The target is an acylphosphatase from Cellvibrionaceae, and the binder is a nanobody (VHH), numbered sequentially along its chain rather than by an antibody scheme. All structures and binding effects here are computed rather than measured, and they may be mistaken.

Target sequence: MEIKKGWVSGRVQGVGFRYFTQQTAESLGLEGYAKNLSDGRVEVLLSGPSSRITEAQQALTLGPELARVSSVEWMDVDAESAMAGFRIL

Starting nanobody: QVQLQESGGGLVQAGGSLRLSCAASGNIYRILDMGWYRQAPGKEREFVAGIDRDGTANYADSVKGRFTISRDNAKNTVYLQMNSLKPEDTAVYYCAVLALTVTNTRRPKTYWGQGTQVTVSS

Structure prediction before any mutation:
């Protein structure tokens, strides 16, 4: 079980990216959140098995049809506050 | 199925204003993100503005300060107020809507309008 936090840059707000991330995470059994930041990025937290997190990370580099992902930055994080499910923030 | 009906396009002189509307109807369970895109002849379709369910808006740099996106969730309608129009704003404007239908409330799909022509004369 690992926790990764990421920041997604590009045309990623108002284009369905957080909902794409939620669907991806739920299909992989991951928990976390996707949050719109005031600077135009989307912050993503993924919690679960490392192989499932890797699959989600790959999907997020593509994003949904209306998005244009320019870059994604990832970091490992230590245990954060527990959260159930995957939330849109 | 979801149908989108665009309106409000037309011919306007530079410096003028237009207001576009796009109403969604059909088998809608929930409308998620909504947005406006445009395509000028010989160019790729480009993002203009998007708005999420909470009303948080995002704009292309070329239209910031001149265009305002808004939505009316009760009417499943998105608007684009276009002020200080320039000839380079001339394009076909399309609305796009991410929606869940009553037959699939788990996997949203993107729906596109037919487009409305905006022509800005100098």
């Amino acid at each position: 079980m690992e926790i990764k936090k990421g920041w997604v840059s590009g045309r990623v707000q108002g284009v369905g990216f957080r909902y794409f991330t939620q669907q991806t995470a739920e299909s992989l059994g991951l928990e976390g959140y996707a949050k719109n930041l005031s600077d135009g990025r989307v912050e993503v937290l993924l919690s679960g098995p490392s192989s499932r997190i890797t699959e989600a990370q790959q999907a997020l580099t593509l994003g949904p049809e209306l998005a244009r992902v320019s870059s994604v930055e990832w970091m490992d994080v230590d245990a954060e506050s527990a959260m159930a499910g995957f939330r849109i923030l | 199925q979801v149908q989108l009906q665009e309106s409000g396009g037309g011919l306007v002189q530079a410096g003028g204003s237009l207001r576009l509307s796009c109403a969604a109807s059909g088998n809608i369970y929930r409308i998620l993100d909504m947005g406006w895109y445009r395509q000028a002849p010989g160019k790729e379709r480009e993002f203009v503005a998007g708005i999420d369910r909470d009303g948080t808006a995002n704009y292309a740099d070329s239209v910031k300060g001149r265009f305002t996106i808004s939505r009316d969730n009760a009417k499943n309608t998105v608007y684009l107020q276009m002020n200080s129009l320039k000839p380079e704003d001339t394009a076909v404007y399309y609305c796009a809507v991410l929606a869940l239908t009553v037959t699939n409330t788990r996997r949203p799909k993107t729906y596109w309008g037919q487009g409305t022509q905006v022509t800005v004369s100098s």

The starting design sits across a target loop around Gly14 to Gly16, the helix that follows it, and a second loop carrying Leu66. In the binder's CDR1, Leu32 and Asp33 lie against target Tyr19, and Asp33 also hydrogen-bonds to the backbone of target Val15 and Gly16. In CDR2, Asp52 forms a salt bridge with target Arg18 and a hydrogen bond with target Asn36. CDR3 reaches target Tyr19 through Leu98, Gln23 through the backbone of Arg106, and Leu66 through Thr110.

The framework takes part too, with Tyr37 and Trp112 against target Leu66 and Phe47 against target Arg11 and Val15. Each step below mutates the best design so far, called the reference, and is judged against it.

## Step 1: L100Y

L100Y is predicted to be binding-neutral. Leu100, in the binder's CDR3, has no lasting contact with the target, and the tyrosine only grazes target Gln22. Its ring and hydroxyl seem to find no useful partner in this setting, and the starting design remains the reference.

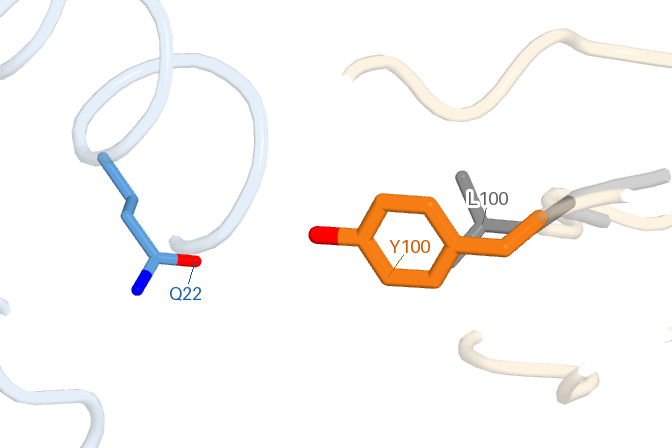
L100Y is shown near target Gln22, with the old side chain in gray, the new one in orange and target residues in blue. The close-ups each come from a single predicted structure, whose polar contacts are dashed; the description keeps to bonds found in a majority of the models.

## Step 2: I51M

As for I51M, the binder is expected to bind about as well as before. Isoleucine and methionine at this CDR2 position each just brush target Gly14. Exchanging a branched hydrophobic side chain for a more flexible one apparently matters little with so slight a contact, and Ile51 stays.

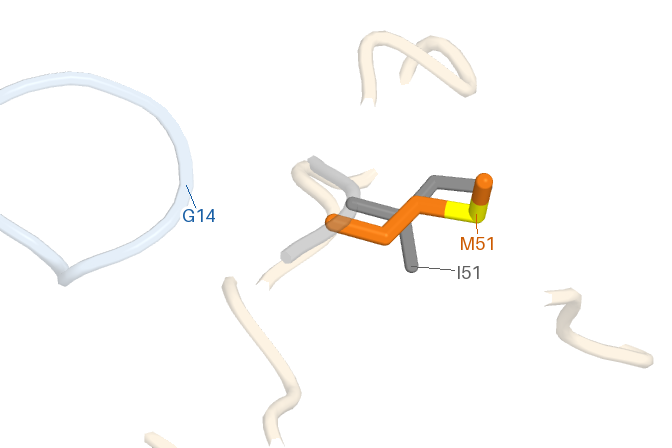
I51M is shown beside target Gly14.

## Step 3: L32G

When L32G is applied, predicted binding weakens sharply. Leu32 in CDR1 rests against target Tyr19, whereas the glycine variant cannot be placed on the target with confidence. Glycine removes the side chain that meets the aromatic ring and lets the backbone move more freely, and either effect could be responsible. The mutation is dropped.

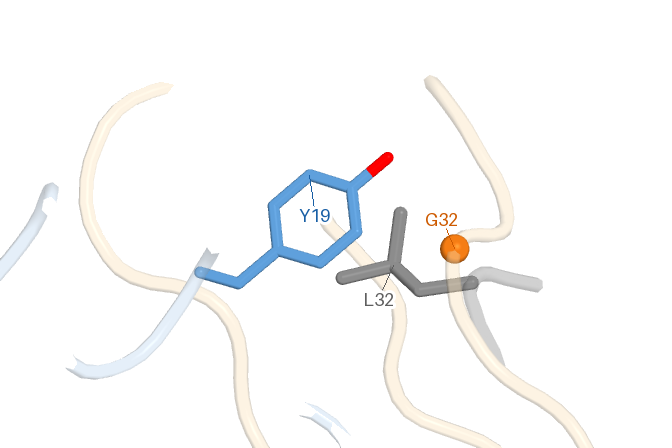
L32G is shown with target Tyr19.

## Step 4: L32T

Introduced into this binder, L32T is a predicted improvement for binding. Threonine keeps the contact with target Tyr19 using a shorter, branched side chain. Around it, binder Asp33 gains contact with target Val15 and binder Asp54 forms a salt bridge with target Arg18, while binder Leu98 leaves Tyr19.

A compact residue may let CDR1 and CDR2 settle more favorably while still supplying the contact that glycine cannot. This variant becomes the reference.

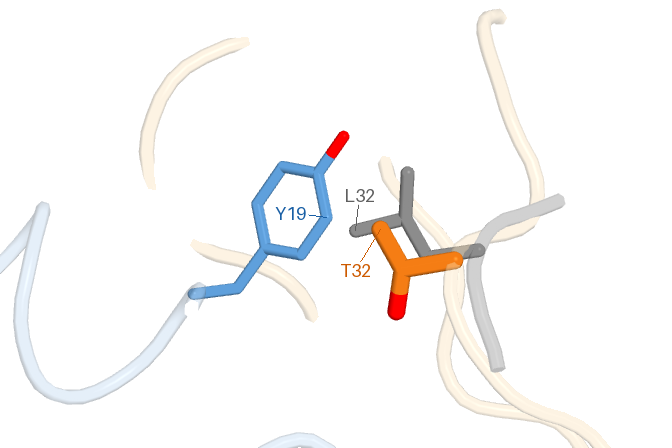
L32T is shown with target Tyr19.

## Step 5: D33S/R107T/P108F

D33S/R107T/P108F renders the modelled binder stickier toward the target. In CDR1, Asp33 lies along target Gly14 to Gly16 and hydrogen-bonds to the Val15 and Gly16 backbone. The smaller, uncharged serine bonds to the Gly14 backbone and still touches Val15.

In CDR3, Arg107 and Pro108 only skim target Gln23. Thr107 makes no persistent contact, but Phe108 fits against target Tyr19, Phe20 and Gln23, bringing an aromatic ring to an aromatic stretch of helix. Elsewhere, binder Tyr37 gains a hydrogen bond to the target Leu66 backbone, and binder Asp52 gives up target Asn36 for the Gly14 backbone.

The new ring is a plausible contributor, but the step cannot divide the credit. All three mutations enter the reference.

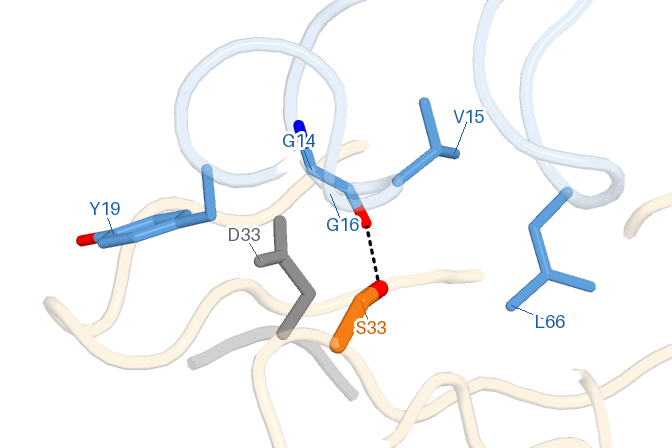
D33S is shown with target Gly14, Val15, Gly16, Tyr19 and Leu66.

## Step 6: L100Y

Following L100Y on this reference, predicted binding is enhanced. Binder Leu100 now sits at the edge of target Gln23, and tyrosine turns that faint contact into a hydrogen bond. Binder Trp112 also gains a hydrogen bond to target Glu65, although those from binder Ser33, Asp54 and Thr105 to target Gly14, Tyr19 and Gln23, respectively, are lost.

The same mutation is neutral in step 1, so the intervening changes have probably brought position 100 within reach of a polar partner. Tyr100 joins the reference.

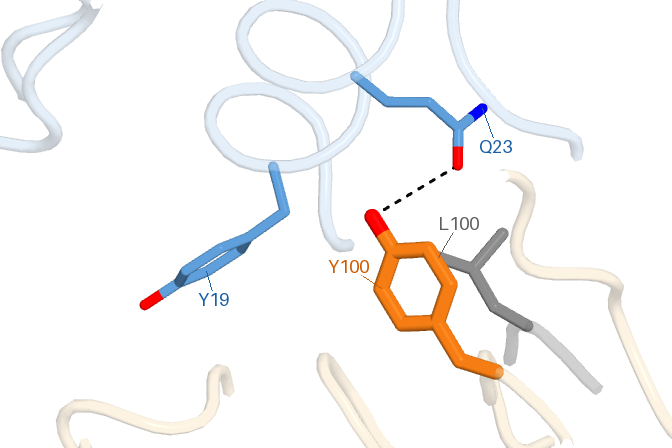
L100Y is shown with target Tyr19 and Gln23.

## Step 7: A96G/Y100W/T107N

A96G/Y100W/T107N is a predicted loss for binding. Binder Ala96 rests on target Leu66, and without the methyl group that contact nearly disappears. Trp100 still hydrogen-bonds to target Gln23, and Asn107 lies against Gln23 as Thr107 does in the current reference. The bond from binder Trp112 to target Glu65 is lost.

Thinner hydrophobic cover on Leu66 or the bulk of tryptophan could explain the result, but neither is isolated. The reference is unchanged.

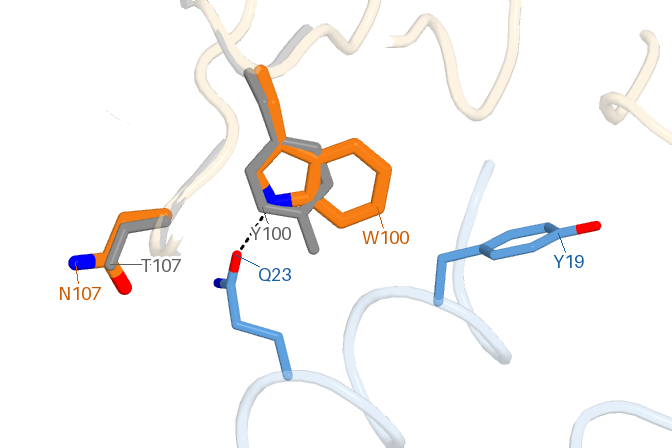
Y100W and T107N are shown with target Tyr19 and Gln23.

## Step 8: Y100G

As for Y100G, the binder is predicted to end up binding worse. Glycine loses the hydrogen bond to target Gln23 and offers nothing in its place. Binder Phe108 also comes away from target Tyr19 and Phe20, which suggests that in this reference the tyrosine helps position the rest of CDR3. Tyr100 is kept.

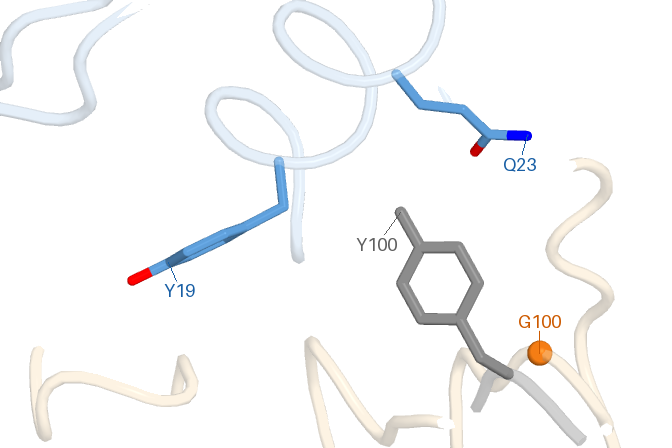
Y100G is shown with target Tyr19 and Gln23.

## Step 9: T107N

When T107N is applied alone, binding should persist about unchanged. Either small polar side chain lies against target Gln23. The bond between binder Trp112 and target Glu65 disappears at no evident cost, so it seems dispensable. The result also points toward A96G, Y100W or the combination as the source of the loss in step 7. Thr107 stays.

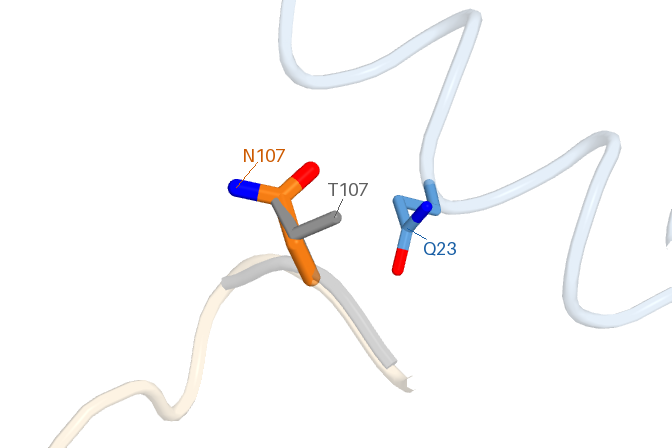
T107N is shown beside target Gln23.

## Step 10: R53S

Introduced into the reference, R53S is a neutral change for predicted binding. Arg53 in CDR2 leans on target Tyr19, while serine hydrogen-bonds to it. A short polar contact appears to compensate for the lost surface of the long side chain, with no net advantage, so Arg53 is retained.

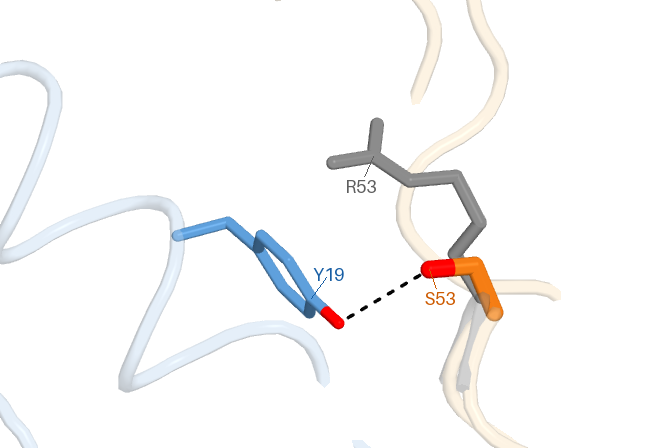
R53S is shown with target Tyr19.

## Step 11: Y100S

Y100S renders the binder less sticky toward the target in the prediction. Serine has a hydroxyl too, but is probably too short to reach target Gln23, and it makes no regular contact. Binder Phe108 loses target Phe20 and binder Trp112 loses target Glu65, while binder Ser33 regains its bond to the target Gly14 backbone.

As with glycine, shortening position 100 disturbs Phe108, so tyrosine's size seems to count along with its polar tip. The reference stands.

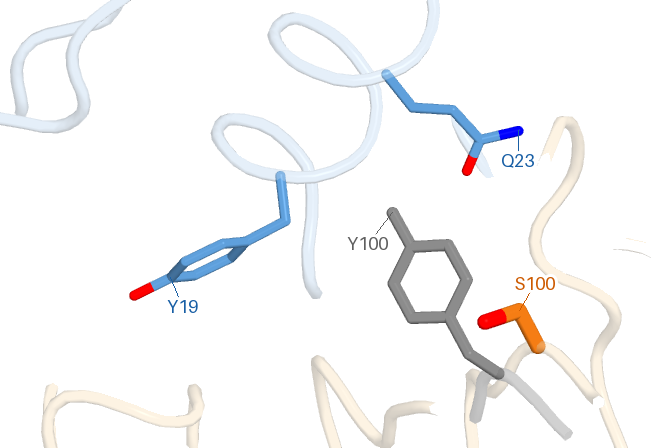
Y100S is shown with target Tyr19 and Gln23.

## Step 12: T32P/T56S/Y100G

Following T32P/T56S/Y100G, computed binding is essentially unaltered. Pro32 keeps the contact with target Tyr19. In CDR2, Thr56 only brushes target Gln13, Gly14, Arg18 and Asn36, whereas Ser56 hydrogen-bonds to Asn36. Gly100 again loses target Gln23.

Binder Ser33, Asp54 and Arg106 gain hydrogen bonds to target Gly14, Tyr19 and Gln23, respectively. Against that, binder Tyr37 loses its bond to target Leu66, Phe47 leaves target Val15, and Phe108 leaves target Tyr19. Since Y100G alone is unfavorable, one or both of the other mutations presumably offset it. None is carried forward.

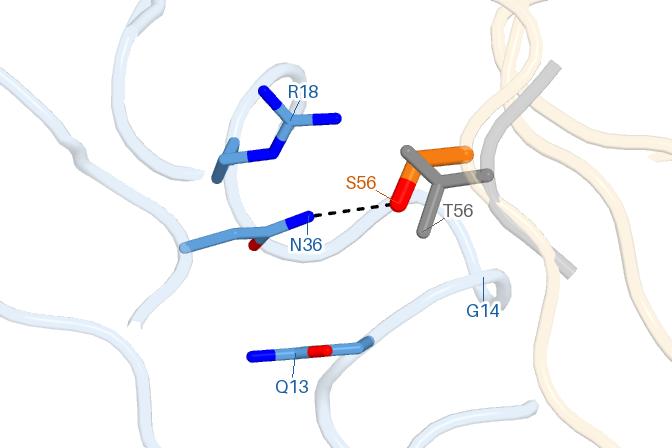
T56S is shown with target Gln13, Gly14, Arg18 and Asn36.

## Step 13: D52K/N58H/R106L

D52K/N58H/R106L is a large predicted loss for binding. In the reference, binder Asp52 hydrogen-bonds to the backbone of target Gly14, Val15 and Gly16, touches Tyr19 and pairs with Arg18. Binder Asn58 bonds to the target Gln13 backbone, and binder Arg106 is only marginally near target Gln23 and Glu26. The variant has no reliable placement, so its contacts cannot be read.

A carboxylate suits a loop of backbone NH groups beside an arginine, and lysine would put a positive charge there. That makes D52K the leading suspect, though it is not tested alone. The set is discarded.

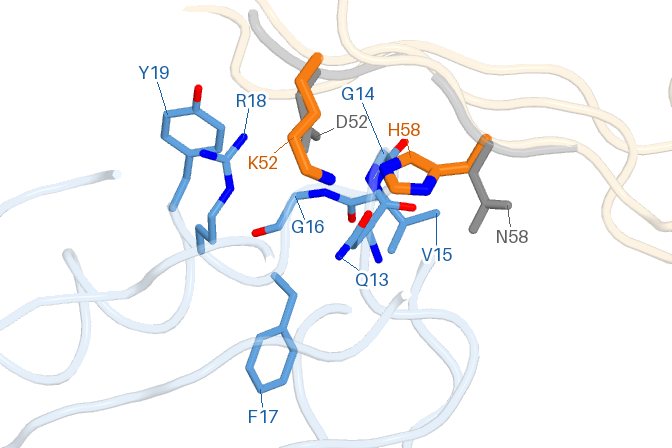
D52K and N58H are shown by target Gln13 to Tyr19, with the variant laid onto the earlier design's pose.

## Step 14: F108Y

As for F108Y, the binder ends up with much worse predicted binding. Phe108 nestles among target Tyr19, Phe20, Gln23 and Pro64, and its backbone hydrogen-bonds to Gln23. Tyrosine keeps most of this and adds hydrogen bonds to the backbone of target Gly16 and Phe20, but loses Pro64. The link from binder Trp112 to target Glu65 also goes.

The contacts do not readily explain so large a drop. The site may be too tight for a hydroxyl, or burying one may cost more than its bonds return. Phe108 stays.

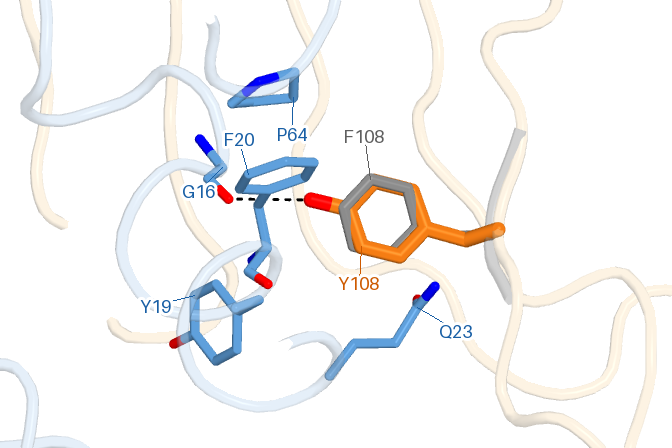
F108Y is shown with target Gly16, Tyr19, Phe20, Gln23 and Pro64.

## Step 15: R106F

When R106F is applied, binding should hold at about the same level. Binder Arg106 only skims target Gln23 and Glu26, and phenylalanine only skims Gln23. The bond from binder Trp112 to target Glu65 again drops out without a clear penalty. Any attraction between the arginine and Glu26 appears minor, and the reference is unchanged.

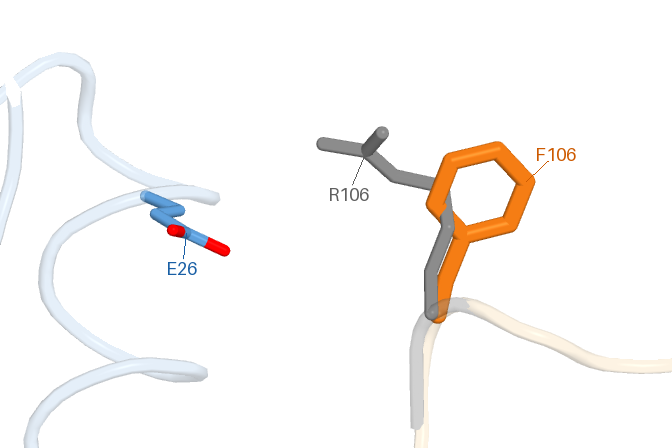
R106F is shown near target Glu26.

## Step 16: T32F/D54S/F108W

Introduced together, T32F/D54S/F108W is a major setback for predicted binding. Phe32 still meets target Tyr19, and Ser54 replaces the salt bridge to target Arg18 with a hydrogen bond. Trp108 touches target Tyr19, Phe20 and Gln23 but loses Pro64 and the backbone bond to Gln23.

The whole binder shifts, and its Asp52 loses the hydrogen bonds to the backbone of target Gly14 to Gly16. Larger rings on either side of Tyr19 may push it out of place, though the lost charge pair could also contribute. None of these mutations is kept.

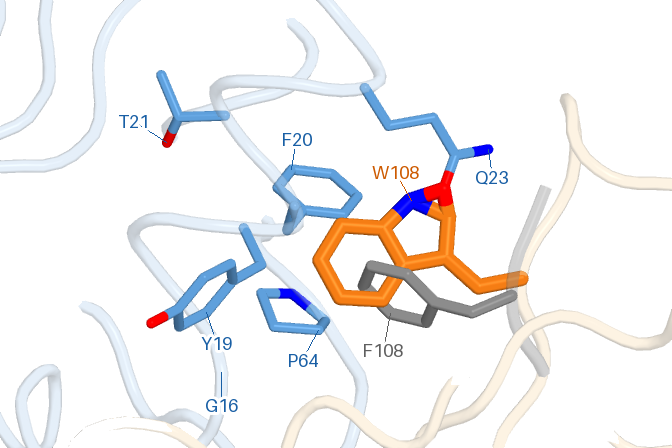
F108W is shown with target Gly16, Tyr19, Phe20, Thr21, Gln23 and Pro64.

## Step 17: R106G

R106G leaves the modelled binder no more or less sticky toward the target. Glycine retains a faint contact with target Gln23 and loses the one with Glu26. With arginine, phenylalanine and glycine faring alike, this side chain seems to contribute little, which also makes R106L an unlikely cause of the loss in step 13. Arg106 remains.

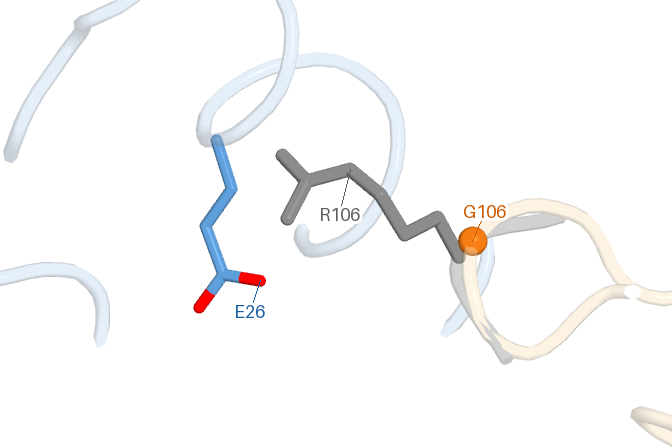
R106G is shown near target Glu26.

## Step 18: F108P

Following F108P, predicted binding is reduced. Restoring the original proline gives up the contacts with target Tyr19, Phe20, Gln23 and Pro64. Binder Tyr37 also loses its bond to target Leu66, Ala96 leaves Leu66 and Phe47 leaves target Val15, although binder Ser33 regains its bond to target Gly14.

This isolates a contribution from Phe108, whose ring appears to help seat the wider interface. Vacating the site costs less than filling it with tyrosine, but phenylalanine is preferred to both and is kept.

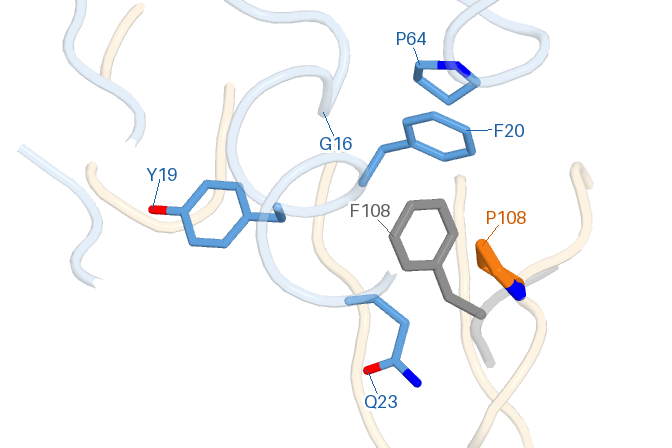
F108P is shown with target Gly16, Tyr19, Phe20, Gln23 and Pro64.

## The resulting design

The best design is the reference from step 6, carrying L32T/D33S/L100Y/R107T/P108F. It is predicted to bind far better than the starting design, and its interface is modelled with confidence.

Final nanobody: QVQLQESGGGLVQAGGSLRLSCAASGNIYRITSMGWYRQAPGKEREFVAGIDRDGTANYADSVKGRFTISRDNAKNTVYLQMNSLKPEDTAVYYCAVLAYTVTNTRTFKTYWGQGTQVTVSS

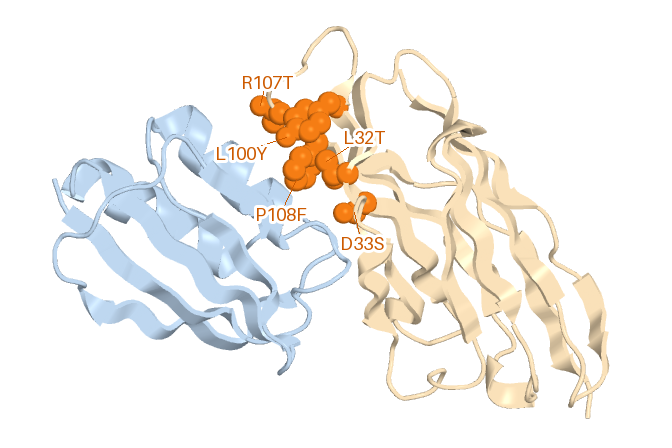
The whole final complex is shown with the target in pale blue, the binder in pale orange and the side chains that differ from the start as orange spheres.

## What the target asks of a binder

On the target helix, the predictions favor phenylalanine at binder position 108, set among target Tyr19, Phe20, Gln23 and Pro64. Tyrosine and proline both do worse there, and tryptophan appears only in a much poorer combination. With the surrounding mutations in place, tyrosine at binder position 100 reaches target Gln23, and shortening it alone weakens predicted binding. Binder position 32 suits a compact side chain against target Tyr19, with threonine the best supported and glycine one to avoid.

At the target's Gly14 to Gly16 loop and Arg18, the favored design presents the carboxylates of Asp52 and Asp54, flanked by Ser33 and Asn58 bonding to the target backbone. A positive charge at binder position 52 looks risky, though the evidence comes from combined mutations. The same design covers target Leu66 with Tyr37, Ala96, Leu98, Thr110 and Trp112, and target Arg11 and Val15 with Phe47, a framework-rich surface that is little tested here.

Binder positions 51, 53, 106 and 107 tolerate the single mutations tried without a predicted gain. Overall, the predictions favor a close fit around target Tyr19 and Gln23 and acidic groups by the glycine-rich loop, and they do not reward added hydrogen bonds for their own sake.